Target, a cyclophilin-like domain-containing protein from the Terrabacteria group: MYITVGDQTLTATFADNPSAEEFRALLDQGPVTVTMEDYGGFEKVGPLGAPLTRSDERITTQPGDIILYQGDQITIYYDTNTWTFTRLARIDDPSGLRELLGDGTVQVTFSLA

Starting binder, a nanobody (VHH): EVQLLESGGGEVQPGGSLRLSCAASGFTLSEYQMSWYRQAPGKQREWVSVIDMDSFIYYAESVKGRFTISRDNAKNTLYLQMSSLRAEDTAVYYCTSIEIIPDRDRAIRRYWGQGTLVTVKP

Co-folded model of the target and the binder:
Amino acid sequence: MYITVGDQTLTATFADNPSAEEFRALLDQGPVTVTMEDYGGFEKVGPLGAPLTRSDERITTQPGDIILYQGDQITIYYDTNTWTFTRLARIDDPSGLRELLGDGTVQVTFSLA
Amino acid sequence: EVQLLESGGGEVQPGGSLRLSCAASGFTLSEYQMSWYRQAPGKQREWVSVIDMDSFIYYAESVKGRFTISRDNAKNTLYLQMSSLRAEDTAVYYCTSIEIIPDRDRAIRRYWGQGTLVTVKP
């Protein structure tokens, strides 16, 4: 999976669960661009535009984790939080992620190619 | 007022042990996610371990099996027992707590202690 922010493209690996499979199927239909905003200084968040099945597990997020929140919001974590979440994917190299995402609102494109 | 005060840092030989403490005030420690972070010279701050409100415990891979997080609710104190210490464990260690929005499971603020220095001698 690819994640594009401005001119920069990152690679990410899908999680192994039904929700991640549904997310992959969504991206098979074409790239998905999400307008994402900061929440609490821990994550970027935006509406996915389509509900996915939840596969919630107790996890500690890491920078680069792609999380499904409440079945219809997608997040990119850049800090740690331990809770019951669905992980869709993880960015392979999260170095400089906070700087790349920047402060405030950002357009993030998720794609298979 | 939320306050976190770390103690127990110092110099130690490789393979040695230290126990860090974090005295919390202004909140009930067992009702929050409590974490240890560390920052080595010239490096980014990194997560070490967490104990959540339901007593689930998680560790960074680099410390798993060597460090043990715990808490004493009667003393409102968080601990980090460190053993088999290595030169790469040299860092300032920070105690943190996370404020969560009760109805949305989202973190909104992290509180930080001042830090305590751990030096593993070469």

The site spans strands and loops of the target. It offers aromatic side chains (Y39, F42, Y69, W83), charges (E43, R58, D79) and small polar groups (T60, T80, N81, T82). All structures and binding effects here are predictions, not measurements, and may be mistaken.

Numbering is sequential along each chain and follows no antibody scheme. Every substitution is in the binder, and each design is built from and compared with the working design, the best so far.

## Design 1: I98V+R109K

In CDR3, I98 rests against target F42, while R109 only grazes target G40 and F42. What do two conservative substitutions do here?

Result: The pair is predicted to be beneficial and enters the working design. V98 still meets F42, and K109 stays at the fringe. The contacts do not explain the gain, and neither substitution can be credited alone.

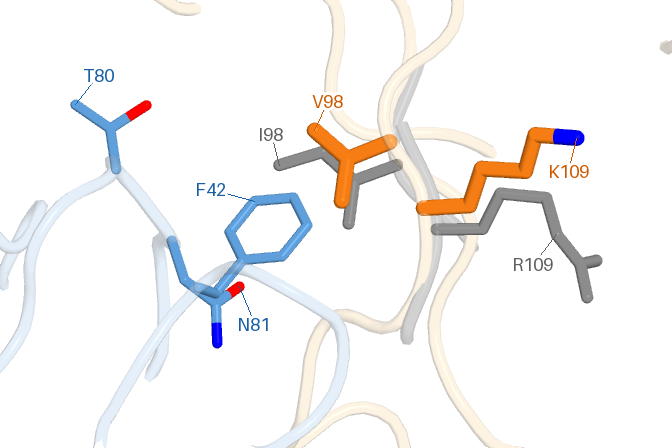
I98V+R109K, with old side chains in gray, new ones in orange, and target F42, T80 and N81 in blue. Only one of the repeated predictions is pictured each time, with dashes for its possible hydrogen bonds; the discussion ignores those that don't recur across predictions.

## Design 2: F56L

F56 in CDR2 lies against target R58. Can leucine stand in for the aromatic ring?

Result: F56L is predicted to be strongly deleterious, so F56 stays. A flat ring can stack on arginine's charged end as leucine cannot, but this complex is modelled too uncertainly to show a cause.

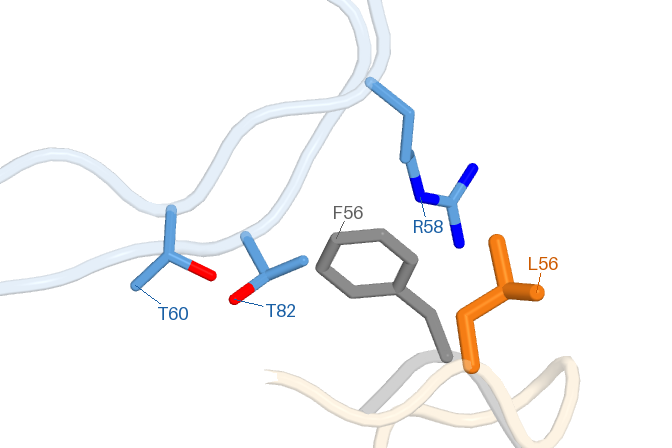
F56L beside target R58, T60 and T82.

## Design 3: D52T+Y58D

In CDR2, D52 forms a salt bridge with target R58 and touches T82, while the binder's Y58 just brushes target T60. What happens when one position loses an acid and the other gains one?

Result: The pair is expected to help and is carried forward. T52 hydrogen-bonds to target R58 and still touches T82. Binder D58 hydrogen-bonds to T60, which loses contact with binder V50. A short polar group may suit the T60 hydroxyl better than a loosely placed ring, though the substitutions are not tested separately.

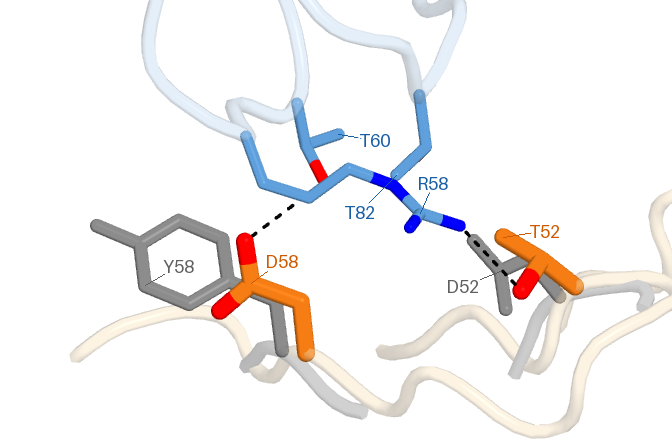
D52T+Y58D with target R58, T60 and T82.

## Design 4: F56H

Binder F56 now contacts both target R58 and T82. How does a smaller, more polar ring fare?

Result: The substitution is predicted to be neutral, and the working design keeps F56. H56 lies against R58 but no longer meets T82. Set beside leucine, this suggests that a flat ring matters more here than hydrophobicity.

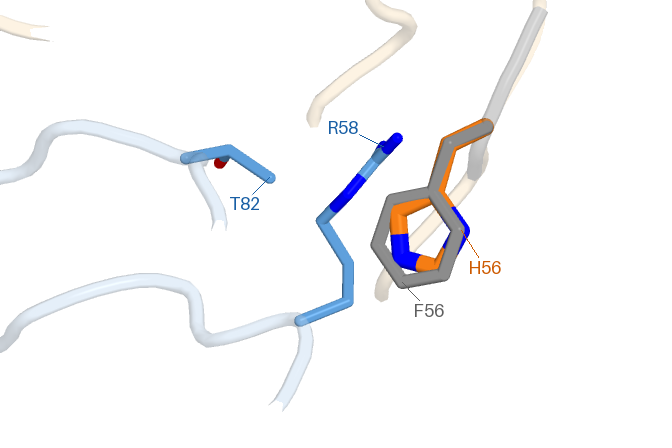
F56H next to target R58 and T82.

## Design 5: R106Y

R106 in CDR3 lies against target Y39 and Y69 and forms a salt bridge with E43. Does a tyrosine suit these neighbours?

Result: R106Y is expected to hurt and is set aside. Y106 touches both rings but cannot pair with the charge of E43, a likely reason for the decline. Binder D105 and A107 also lose their contacts with target N81.

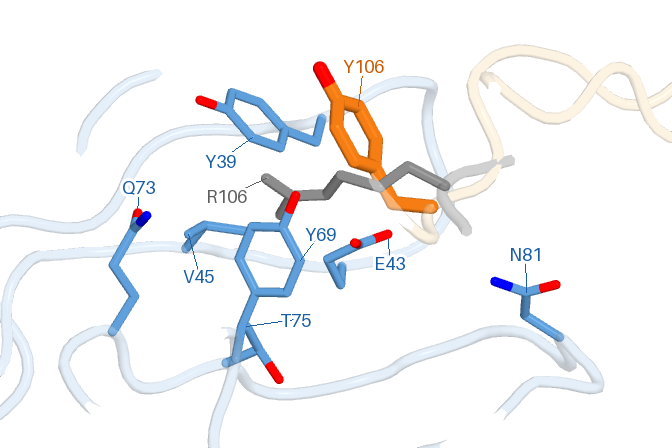
R106Y among target residues including Y39, E43, Y69 and N81.

## Design 6: Q33R+D58Q

Q33 in CDR1 hydrogen-bonds to target N81 and the T82 backbone, and also rests on T82. Binder D58 hydrogen-bonds to target T60. What do longer side chains bring?

Result: A strongly deleterious effect is predicted, and neither is kept. R33 retains the hydrogen bonds but leans on target W83 in place of T82. Q58 touches target I59 and bonds to the side chain and backbone of T60. These contacts do not account for the drop, though added net positive charge near target R58 might contribute.

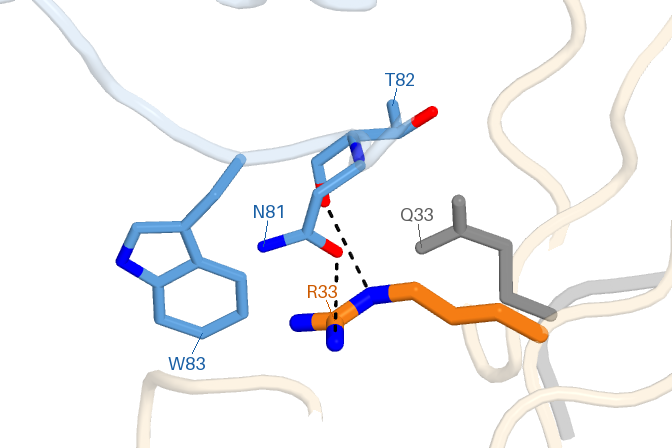
Q33R with target N81, T82 and W83.

## Design 7: R104K

R104 in CDR3 leans on target W83. Does it matter which basic residue sits here?

Result: Lysine is predicted to be neutral, so R104 remains. K104 leaves W83, and its backbone hydrogen-bonds to target Y69. The side-chain contact with W83 appears dispensable or readily offset.

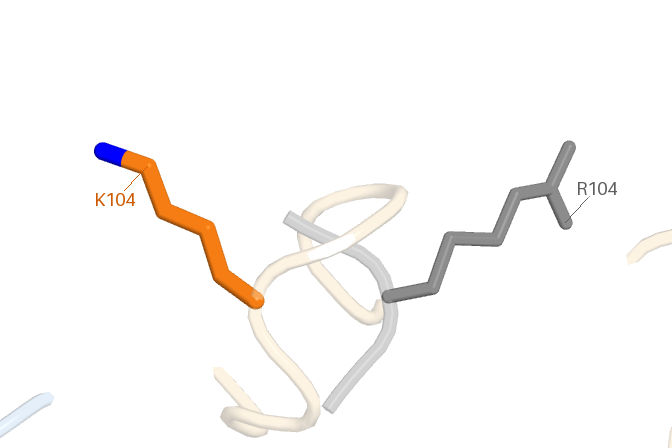
R104K, with the old binder laid onto the new pose and no target residue near enough to draw.

## Design 8: D105G

D105 in CDR3 touches target Y69 and W83, hydrogen-bonds to Y69, and bonds through its backbone to N81. What follows from removing its side chain?

Result: D105G is predicted to be beneficial and joins the working design. G105 keeps only the backbone bond to N81. Binder I100 now reaches W83, while binder W47 loses contact with target Q62. Glycine may let the loop settle more comfortably, or spare it the cost of burying a charge among aromatic rings.

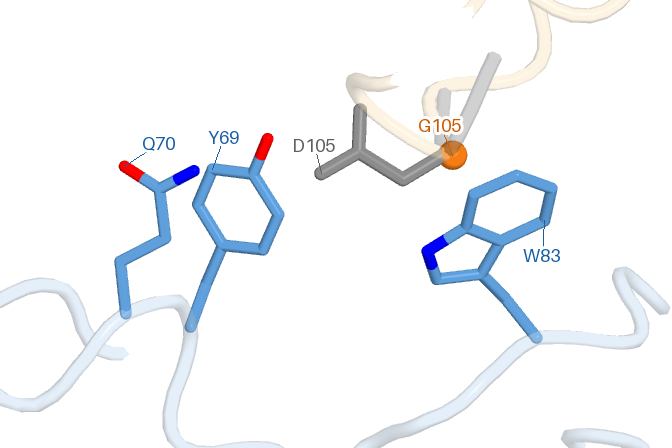
D105G near target Y69, Q70 and W83.

## Design 9: R106N+A107H

Binder R106 engages target Y39, Y69 and E43, and its neighbour A107 sits against target F42 and N81. What if the first shrinks and the second grows?

Result: This design is expected to hurt greatly and is dropped. N106 reaches only Y39, while H107 keeps alanine's contacts and adds a hydrogen bond to N81. Binder R104 gains packing against Y69, and the binder's D103 backbone bonds to target Y69 and Q70. The lost salt bridge, crowding at 107, or both may outweigh these additions.

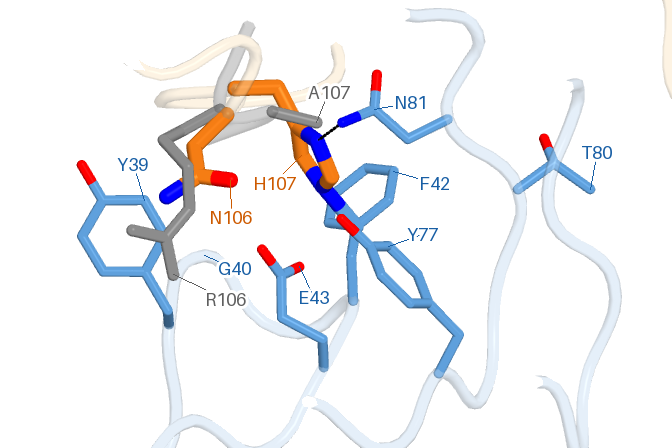
R106N+A107H with target residues including Y39, F42, E43 and N81.

## Design 10: R110Q

R110 in CDR3 rests on target F42, forms a salt bridge with D79, and hydrogen-bonds to the side chain and backbone of T80. Can an uncharged amide do this job?

Result: Glutamine is predicted to be deleterious, and R110 stays. Q110 retains only the F42 contact, which suggests that arginine's reach and charge are needed to engage D79 and T80.

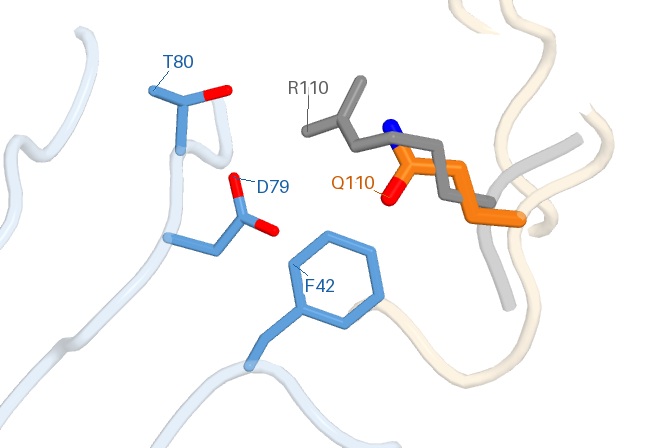
R110Q facing target F42, D79 and T80.

## Design 11: A107P+R110A

Binder A107 touches target F42 and N81, while R110 engages target F42, D79 and T80. How does the loop respond to a proline and a shortened side chain together?

Result: The pair is predicted to be strongly deleterious and is not adopted. P107 keeps alanine's contacts, but A110 meets only F42. Binder Q33 loses its hold on target N81 and T82, although binder R106 gains contacts with target V45 and Q73. Losing polar bonds along the target's D79 to T82 stretch probably contributes.

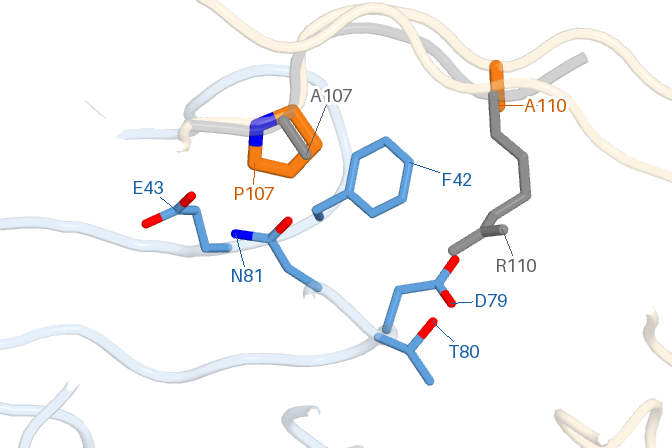
A107P+R110A with target F42, E43, D79, T80 and N81.

## Design 12: R104Y

In the working design, R104 now meets the target through a hydrogen bond from its own backbone to Y69. Does an aromatic side chain change anything?

Result: The predicted effect is neutral, and R104 is retained. Y104 makes the same backbone bond and adds nothing. As with lysine, the identity of this side chain seems to matter little.

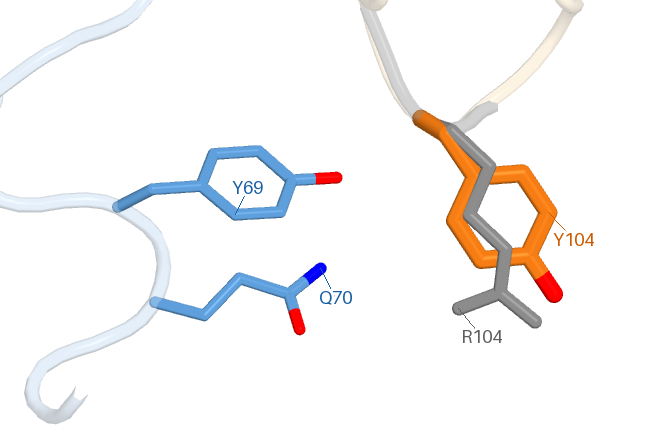
R104Y beside target Y69 and Q70.

## Design 13: A107P

Binder A107 nestles against target F42 and N81. What does proline do with R110 left in place?

Result: Alone, A107P is expected to hurt, so alanine stays. P107 touches the same residues, but binder I100 loses target W83 while W47 regains target Q62. Proline's constrained backbone may shift the loop. The penalty is smaller than in design 11, consistent with both substitutions contributing there.

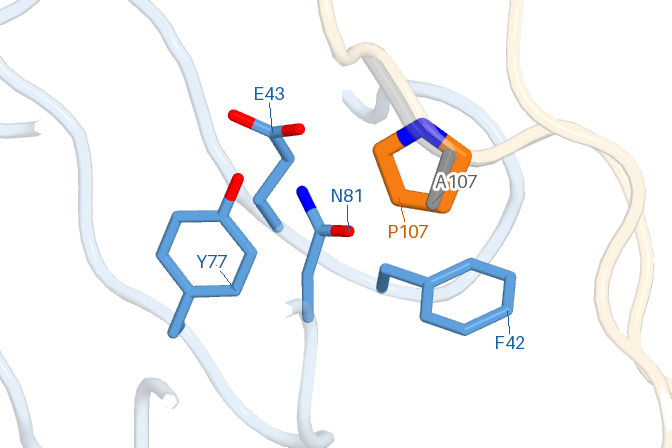
A107P with target F42, E43, Y77 and N81.

## Design 14: F56S+R106G

Binder F56 covers target R58 and T82, and R106 contacts target Y39, Y69 and E43. What happens when both large side chains are cut back?

Result: The combination is predicted to be deleterious and is left behind. S56 hydrogen-bonds to R58, while G106 only skims target Y39 and N81. Losing arginine's contacts is a plausible cause, but the effects cannot be separated. The penalty is milder than for F56L, so ring loss alone seems not to explain that earlier result.

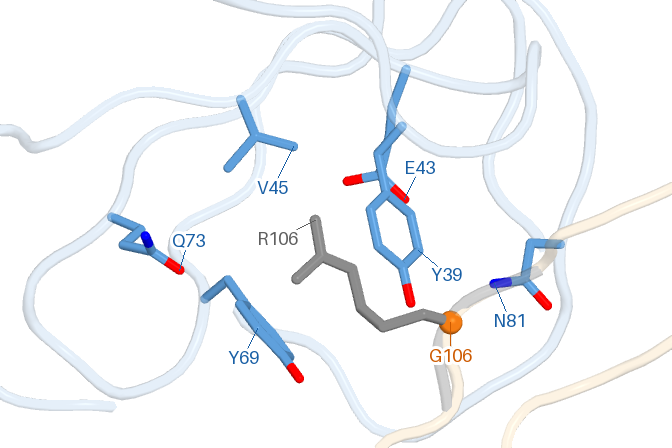
R106G amid target residues including Y39, E43, Y69 and N81.

## Design 15: I101Q+R106W

In CDR3, I101 and R106 both touch target Y39, and R106 also reaches Y69 and E43. Do an amide and a large aromatic ring fit this patch?

Result: They are expected to hurt, leaving the working design unchanged. Q101 hydrogen-bonds to Y39, and W106 lies against both tyrosines and hydrogen-bonds to Y69. The new bonds may not repay the missing E43 salt bridge, though I101Q could carry its own cost.

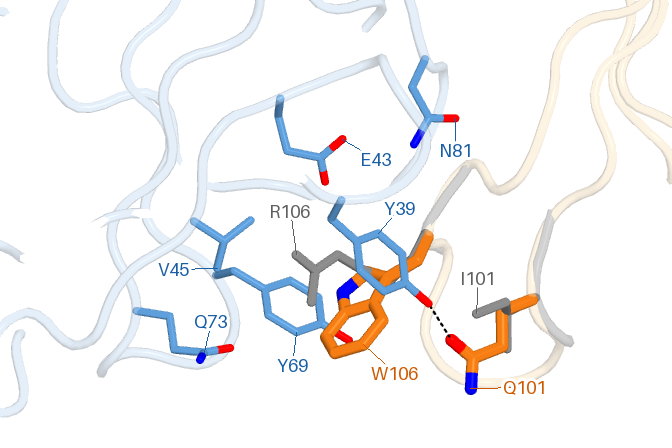
I101Q+R106W with target residues including Y39, E43 and Y69.

## Design 16: I108V

I108 in CDR3 sits against target Y39. How much does one methyl group matter?

Result: Valine is predicted to be neutral, and I108 is kept. V108 makes only glancing contact with target Y39, G40 and F42, so close packing here appears to contribute little.

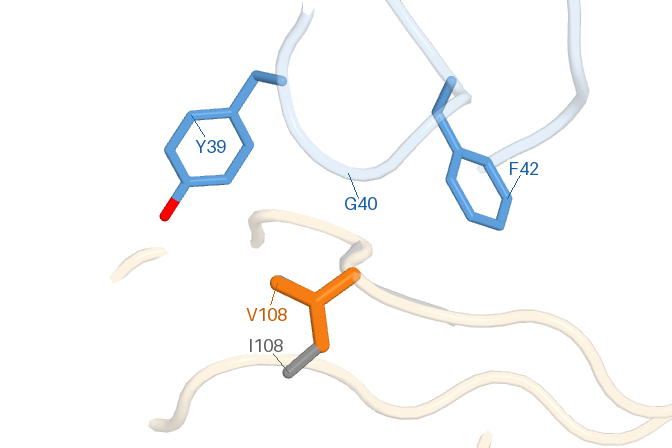
I108V near target Y39, G40 and F42.

## Design 17: R106Y

Binder R106 still contacts target Y39, Y69 and E43, but its neighbour at 105 is now glycine. Does tyrosine behave differently than in design 5?

Result: It is again predicted to be deleterious and is not kept. Y106 touches both target tyrosines without the salt bridge. The same outcome in two backgrounds supports the inference that pairing with E43 matters.

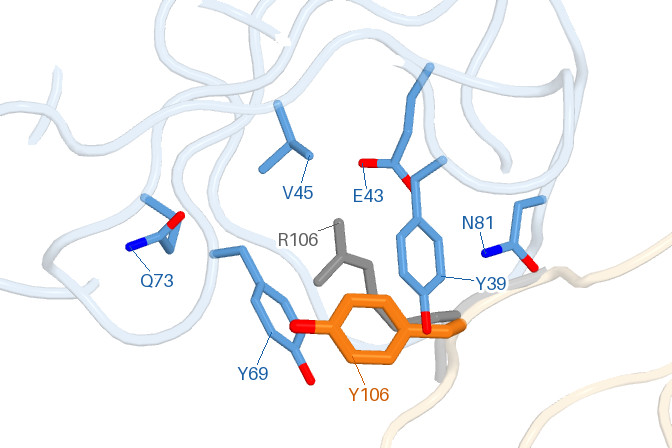
R106Y alongside target residues including Y39, E43, Y69 and Q73.

## The final design

The best design carries D52T+Y58D+I98V+D105G+R109K, from designs 1, 3 and 8. Together, these substitutions are predicted to be strongly beneficial relative to the start.

Final sequence: EVQLLESGGGEVQPGGSLRLSCAASGFTLSEYQMSWYRQAPGKQREWVSVITMDSFIDYAESVKGRFTISRDNAKNTLYLQMSSLRAEDTAVYYCTSVEIIPDRGRAIKRYWGQGTLVTVKP

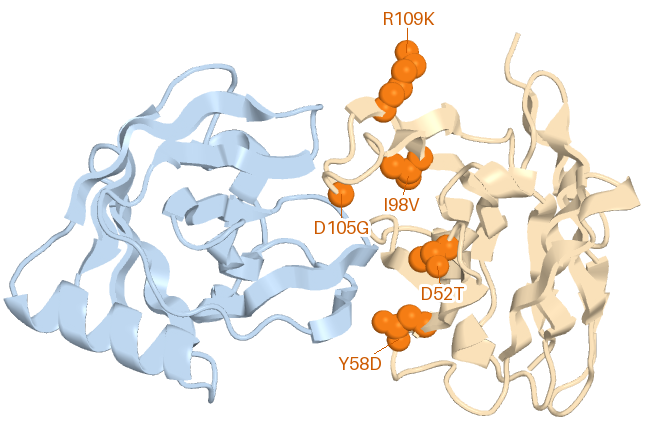
The whole final complex, with the target in pale blue, the binder in pale orange, and side chains that differ from the start as orange spheres.

## What this target wants from a binder

The predictions favor two CDR3 arginines, each combining aromatic packing with a salt bridge. R106 meets target Y39, Y69 and E43, while R110 meets target F42 and D79 and also bonds to T80. Every design that replaces either is expected to hurt, even when the packing survives. Nearby, the models prefer small residues, with glycine at 105 and alanine at 107. Position 104 tolerates lysine or tyrosine, and 108 accepts valine. V98 against target F42 is favored together with K109.

Outside CDR3, the predictions favor phenylalanine or histidine at 56 against target R58, and the short polar pair T52 and D58 facing target T82 and T60. Binder Q33 hydrogen-bonds to target N81 and T82. The binder's Y37, W47 and D54 also support the modelled interface but are never varied.

The predictions argue against leucine at 56, proline at 107, the Q33R+D58Q pair, and giving up either arginine's charge. Extra contacts alone are a poor guide: several designs add hydrogen bonds and are expected to hurt, while removing the side chain at 105 is expected to help.